# Changing a minibinder against a DUF2190 domain-containing protein

The binder covered a patch of strands and loops, rich in acidic and small side chains, on a DUF2190 domain-containing protein from Deltaproteobacteria bacterium ADurb.BinA014.

Target sequence: MSQYVETSTKSFIAGATIAANTLVKLTAVGKVETAELDDAPIGVALEPAAANGHVAVKLLNCDGTVKMIAAGAISANAKVYCKNDGKCDDTTSSSEIAVGYALEAAGADGDIIEVLPFISQS

Starting 82-residue minibinder: MSEEEIIARLLAEGRQIKAERDAGDASPAQADDLERRLDVLYNMAVAYVKSGELSPAKGKDIREMIANRKAQWKPWFDELRS

Folding the sequences together gives this model.
């Protein structure tokens, strides 16, 4: 019998409204907010949250895959980066943080795709 | 300045504004200062695109980041000013 490990999911307090399937960053006060392209995201919100509500976040350095919202067209197997609105795509302008590999193509901004998040780096 | 240097400078100011918001005083003056600096940063991105020093696509990304941050922080700004 195999055991599925879900220890990568952690509850946080939302610092502002968060949509499901969006990348989130940790603020200095320990809340999470939707990540923008200049942020270092810690994970993906699994559910929507109101400001000061609880939100389950799947951390990026974990087993399994996670849904993300595409910021544009993405080829399958492309490396994807954190973009605005907690979305991802396969482009980078300078300092966007890579968050994983697309397991399916996205046709357009707004498509929800499965992503293999980054395996831990030493 | 190269496009890469322009992007780096715009993002560094954005990070400084984030750091000050996260550590900041609860005052109307702080809200005014941070919002003003976000507006200046937005307008710098517009100007760099118009001059041809920043590509339209990258300028759009930076302006969206700033606008989203303003919208995300608006309730906090409003509370400080009330």
């Amino acid at each position: 019998m195999s055991q599925y490990v879900e220890t990568s999911t952690k509850s946080f307090i939302a610092g502002a409204t968060i949509a499901a399937n969006t990348l989130v960053k940790l603020t200095a006060v320990g809340k999470v907010e939707t990540a923008e392209l200049d942020d270092a995201p810690i994970g993906v919100a699994l559910e929507p949250a109101a400001a000061n509500g609880h939100v389950a976040v799947k951390l990026l350095n974990c087993d399994g895959t996670v849904k993300m919202i595409a910021a544009g067209a993405i080829s399958a197997n492309a490396k994807v980066y954190c973009k605005n609105d907690g979305k991802c795509d396969d482009t980078t302008s300078s300092s966007e943080i890579a968050v994983g590999y697309a397991l399916e193509a996205a046709g357009a901004d707004g498509d929800i795709i499965e992503v293999l998040p980054f395996i831990s780096q030493s | 300045m190269s496009e890469e240097e322009i992007i780096a400078r715009l993002l560094a100011e954005g990070r400084q504004i984030k750091a000050e918001r996260d550590a900041g005083d609860a005052s109307p003056a702080q809200a005014d200062d941070l919002e003003r600096r976000l507006d200046v940063l937005y307008n710098m991105a517009v100007a760099y695109v118009k001059s041809g020093e920043l590509s339209p696509a990258k300028g759009k990304d930076i302006r969206e980041m700033i606008a989203n941050r303003k919208a995300q922080w608006k309730p906090w700004f409003d509370e400080l000013r009330s």

Helices 1 and 3 formed the starting interface. Binder K18 and R69 made salt bridges with target D38 and D39, while binder M65 lay against target E36, L37 and D38. All structures here were computed, and each effect on binding was judged from a prediction model's view of the interface rather than measured.

## I to R at position 7, L to I at 11, E to A at 64

This design ranked about level with the start, which remained the running best. On helix 1, R7 formed a salt bridge with target E96 but sat near target K83, and I11 fitted against target L37, D38 and S95. On helix 3, A64 removed a negative charge beside target D85. Gains and losses may have cancelled.

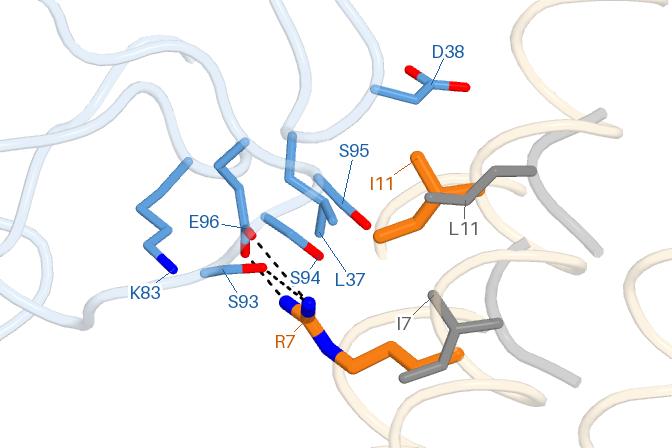
I to R at position 7 and L to I at 11 near target L37, D38 and E96, with old side chains gray, new ones orange and target residues blue. The close-ups each come from a single predicted structure, whose polar contacts are dashed; the text follows the consensus of the predictions, so the two can differ.

## L to K at position 11, G to K at 14, Q to R at 72

The predicted effect was strongly negative. Previously, binder L11 had grazed the target, G14 had made no steady contact, and Q72 on helix 3 had rested on target E33. The variant could not be placed reliably, so adding positive charge near an acidic surface was evidently not enough.

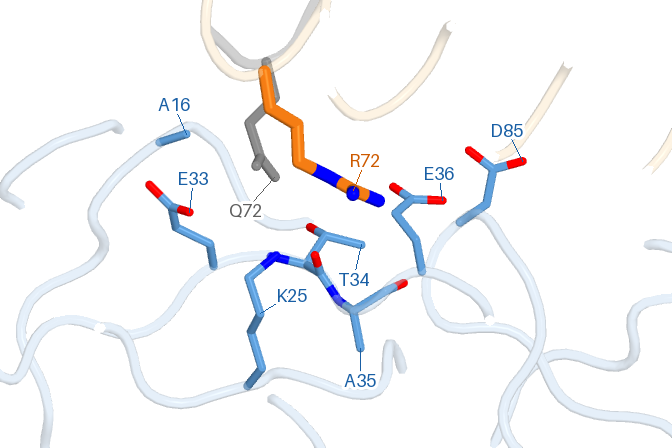
Q to R at position 72, overlaid on the earlier pose near target E33, T34 and E36.

## K to Y at position 18, D to E at 22, Q to L at 72

This combination ranked worse. The binder adopted a different pose, with Y18 against target L116, E22 brushing target S2 and Y4, and L72 against target N61, C62 and D63. Losing the salt bridges from binder K18 may have contributed to the move.

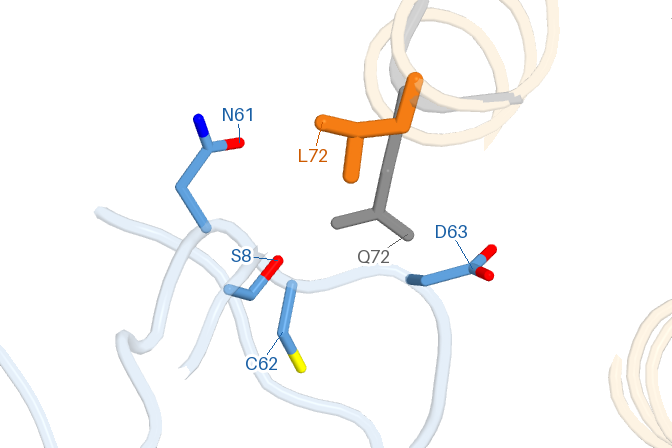
Q to L at position 72 near target N61, C62 and D63, with the old binder overlaid on the new pose.

## L to K at position 11, G to K at 14

The pair scored far below the start. Even with binder Q72 intact, these helix 1 lysines left the placement uncertain. Both lay along the same face as binder K18, so crowded positive charge is one possible cause.

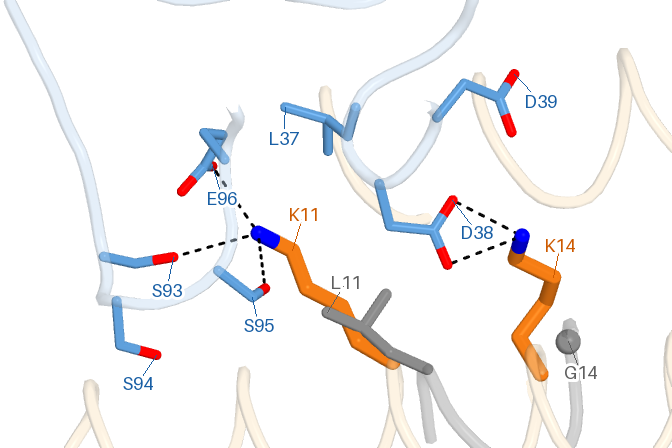
L to K at position 11 and G to K at 14 near target D38 and S94.

## L to K at position 11, R to K at 21, Q to R at 72

This design ranked far worse. Binder R21 on helix 1 had paired with target E33, and lysine preserved its charge, but no dependable arrangement emerged to explain the loss.

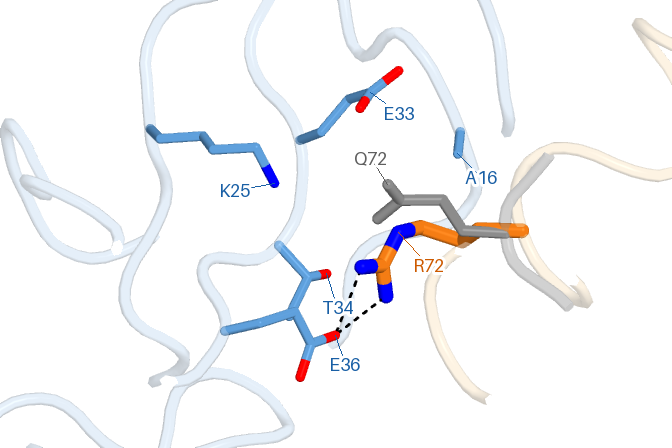
Q to R at position 72 near target A16, E33 and E36.

## K to N at position 18, M to V at 65, R to Y at 69

The predicted effect was negative and large, with no convincing placement. The changes removed both binder charges paired with target D38 and D39 and shortened the neighbouring nonpolar side chain, plausibly undermining the middle of the interface.

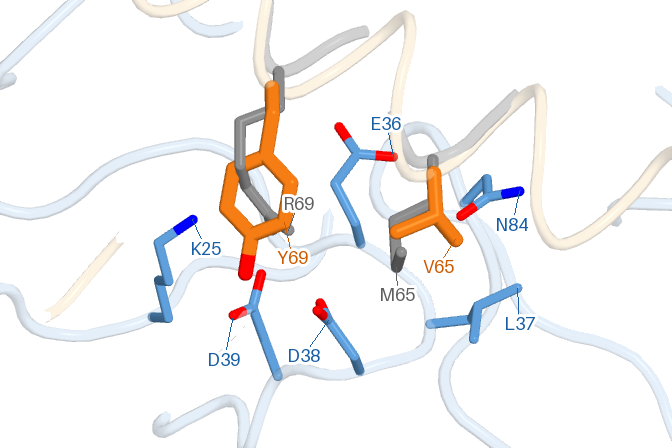
M to V at position 65 and R to Y at 69, overlaid on the earlier pose near target E36 through D39.

## L to K at position 11, K to E at 18, Q to R at 72

This design scored far above the start and became the running best. Binder K11 lay against target D38 and hydrogen-bonded to the backbone of target S94. E18 exchanged the old bridges for one with target K25, despite nearby target E33 and D39. R72 reached target A16 and T34 and paired with target E36.

K11 and R72 had fared poorly alongside K18, suggesting that the charge reversal let them contribute, though E18 was never tried alone.

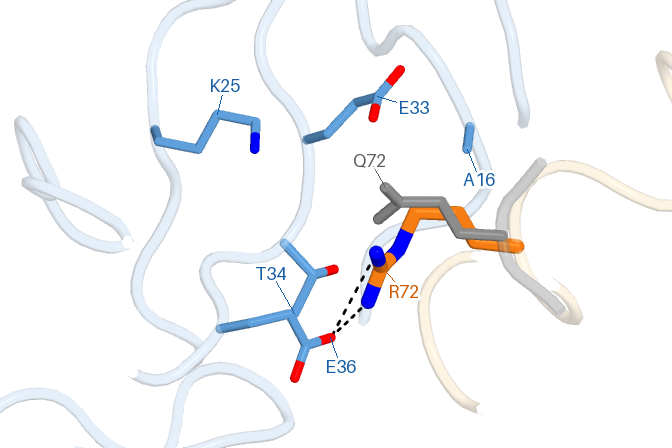
Q to R at position 72 beside target A16, T34 and E36.

## K to Q at position 11, D to L at 61

The result ranked far worse than the running best, and its position on the target was unresolved. Glutamine removed the positive charge beside target D38. On helix 3, leucine replaced an aspartate touching target L37 and N84. Either change could have been responsible.

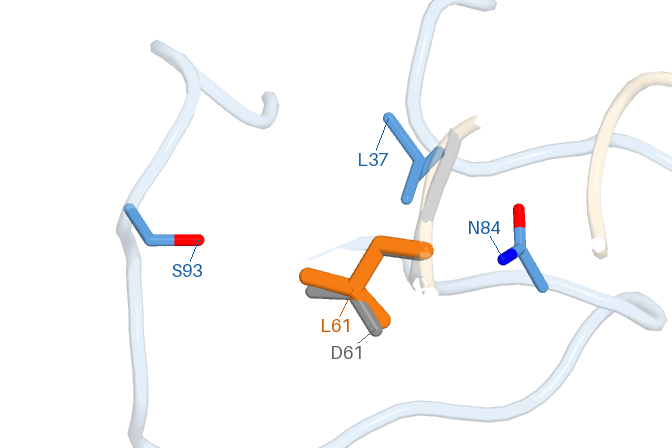
D to L at position 61, overlaid on the earlier pose near target L37, N84 and S93.

## I to V at position 62, M to W at 65, R to T at 72

These helix 3 changes scored far below the running best, without a trustworthy pose. Binder I62 had lacked steady target contact. Tryptophan may have been too bulky against target E36 through D38, and threonine could not reproduce arginine's salt bridge to target E36.

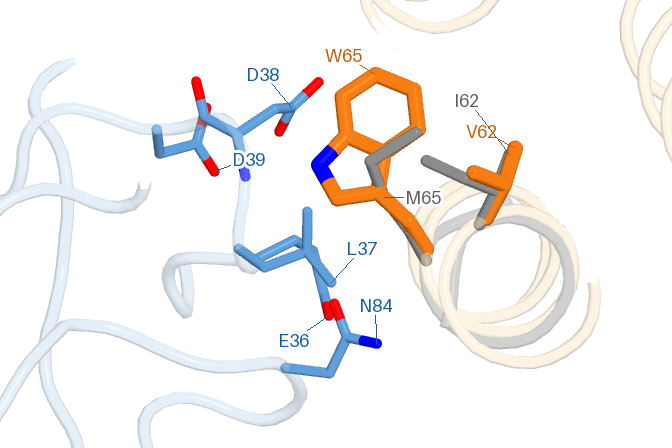
M to W at position 65 and I to V at 62, overlaid on the earlier pose near target E36 through D39.

## D to N at position 22, M to E at 44

The predicted effect was positive, and both changes were carried forward. Binder D22 had touched target A28 and bonded to its backbone, whereas N22 leaned on target V29. Binder R21 gained a hydrogen bond to the backbone of target G15. Position 44, on helix 2, made no steady target contact either way, so contacts could not explain any contribution from it.

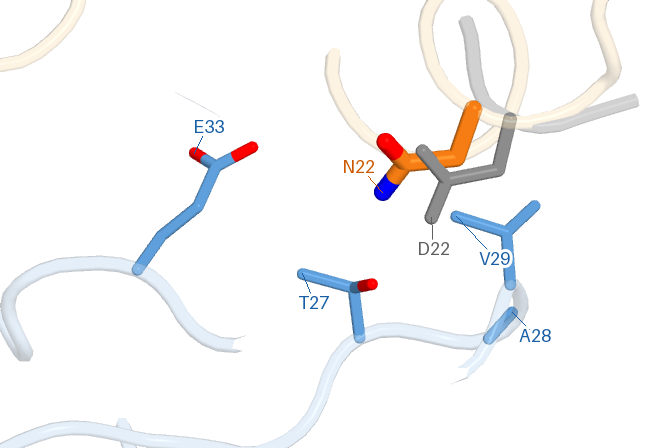
D to N at position 22 beside target A28 and V29.

## R to W at position 21, K to T at 58, M to H at 65

This design ranked far worse and could not be positioned with confidence. Tryptophan removed the charge paired with target E33, threonine shortened a side chain touching target S93, and histidine replaced flexible methionine with a polar ring. Their effects could not be separated.

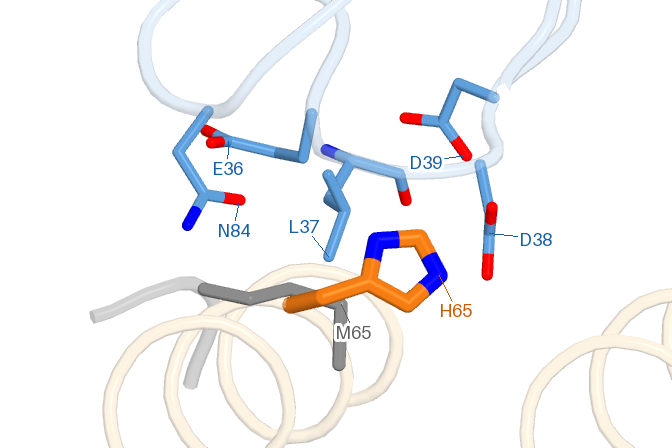
M to H at position 65 near target E36, L37 and D38.

## G to K at position 14, R to K at 21

The pair scored below the running best. Binder K21 kept arginine's links to target G15 and E33. K14 gained a salt bridge to target D38 but approached target K25, while binder K11 lost a hydrogen bond to target S94. Those costs may have outweighed the gain.

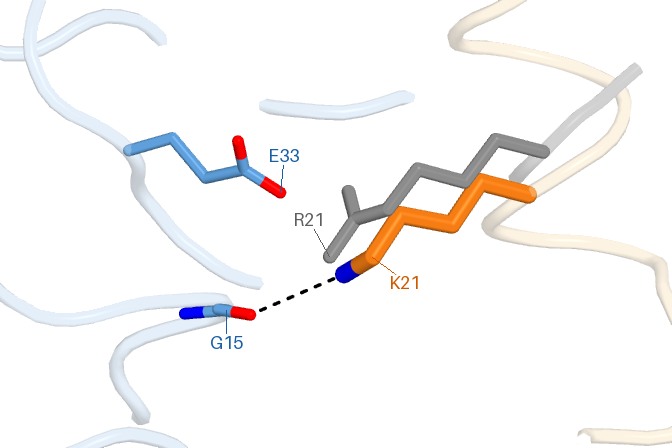
R to K at position 21 beside target G15 and E33.

## N to D at position 22, N to R at 68, R to A at 69

The predicted effect was strongly negative, leaving the pose uncertain. D22 had been tolerated earlier, which pointed toward helix 3. There, binder N68 had hydrogen-bonded to target E36, and alanine could not replace R69's bridges to target D38 and D39.

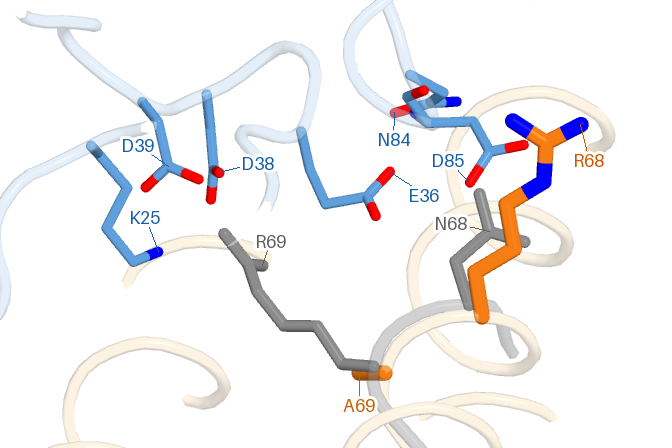
N to R at position 68 and R to A at 69, overlaid on the earlier pose near target E36, D38 and D39.

## G to K at position 14, R to K at 21, N to D at 22

This design ranked better and became the running best. Binder K14 and R15 both paired with target D38, and K21 held target G15 and E33. D22 regained its hydrogen bond to the backbone of target A28 while touching target V29.

Only position 22 separated this design from the same lysine pair that had scored lower. Aspartate was therefore favored in this setting, perhaps through that backbone bond.

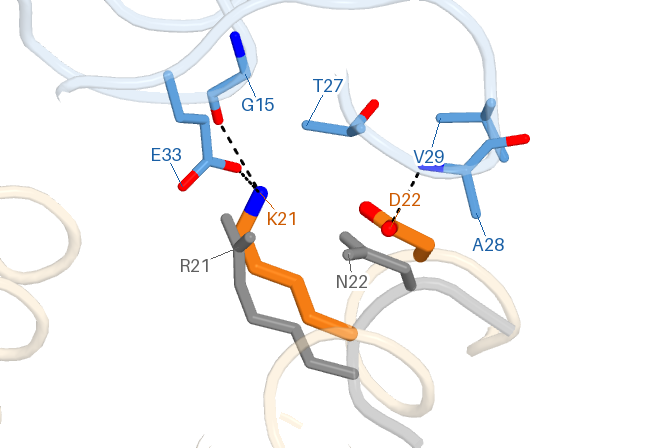
N to D at position 22 and R to K at 21 near target G15, A28, V29 and E33.

## K to L at position 11, K to G at 14, R to Q at 72

These reversions scored far below the running best. L11 lost the hydrogen bonds to target S94, and G14 lost the bridge to target D38. Q72 touched target A16 and bonded to target E36, but gave up arginine's contacts with target T17, T34 and D85. Binder E18 apparently needed these positive residues alongside it.

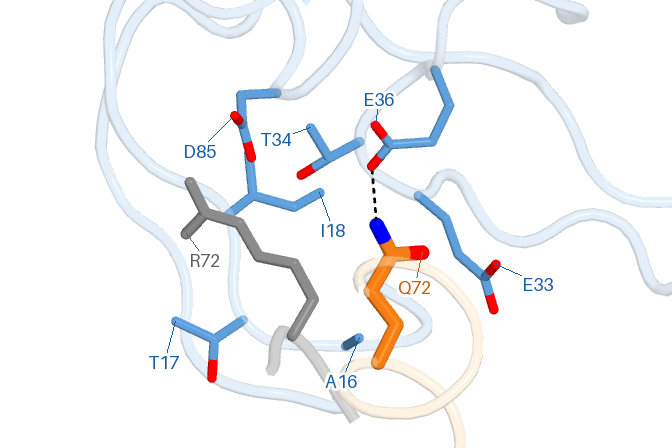
R to Q at position 72 near target T17, E36 and D85.

## E to D at position 18, R to D at 69, P to T at 75

This combination ranked far worse. The shorter D18 scarcely reached target K25, and D69 put negative charge beside target E33 and E36, probably turning attraction into repulsion. T75 lost only a glancing contact with target T17.

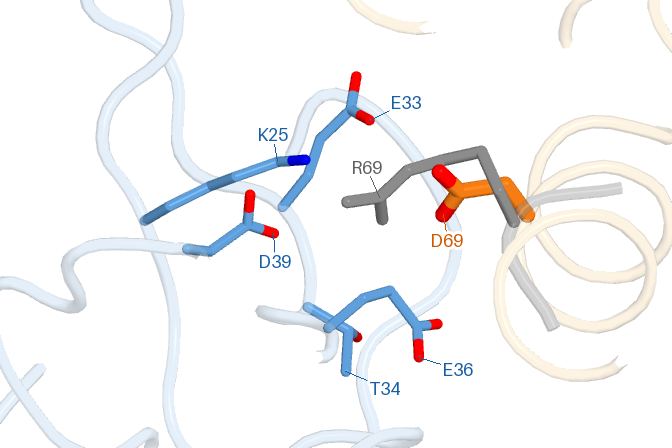
R to D at position 69 near target E33, E36 and D39.

## The overall best and what the predictions favor

The best design was: MSEEEIIARLKAEKRQIEAEKDAGDASPAQADDLERRLDVLYNEAVAYVKSGELSPAKGKDIREMIANRKARWKPWFDELRS

It ranked far better than the start, with a confidently predicted interface. It carried L to K at position 11, G to K at 14, K to E at 18, R to K at 21, M to E at 44 and Q to R at 72.

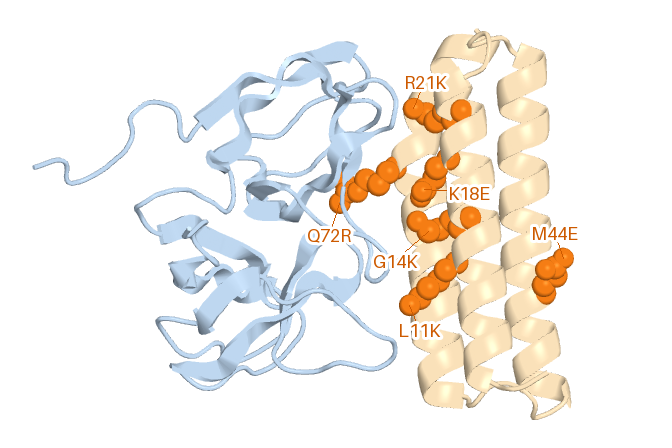
The final complex, with the target pale blue, the binder pale orange and side chains that differ from the start as orange spheres.

On helix 1, the predictions favored charges matched to their local partners: lysines at 11 and 14 and arginine at 15 around target D38, glutamate at 18 reaching target K25, and a positive residue at 21 facing target E33. Alongside K14 and K21, position 22 did better as aspartate.

On helix 3, they favored keeping D61 beside target L37, flexible M65 against target E36 and D38, and polar N68 bonding to target E36. Arginines at 69 and 72 reached target E33, D39 and D85. Binder W73 and W76 also made contact but were never varied.

The predictions argued against adding helix 1 lysines while keeping K18, and against combinations that replaced M65 or removed the positive charge at 69 or 72. Because changes came in groups, these preferences are best read as a pattern that worked together in the model.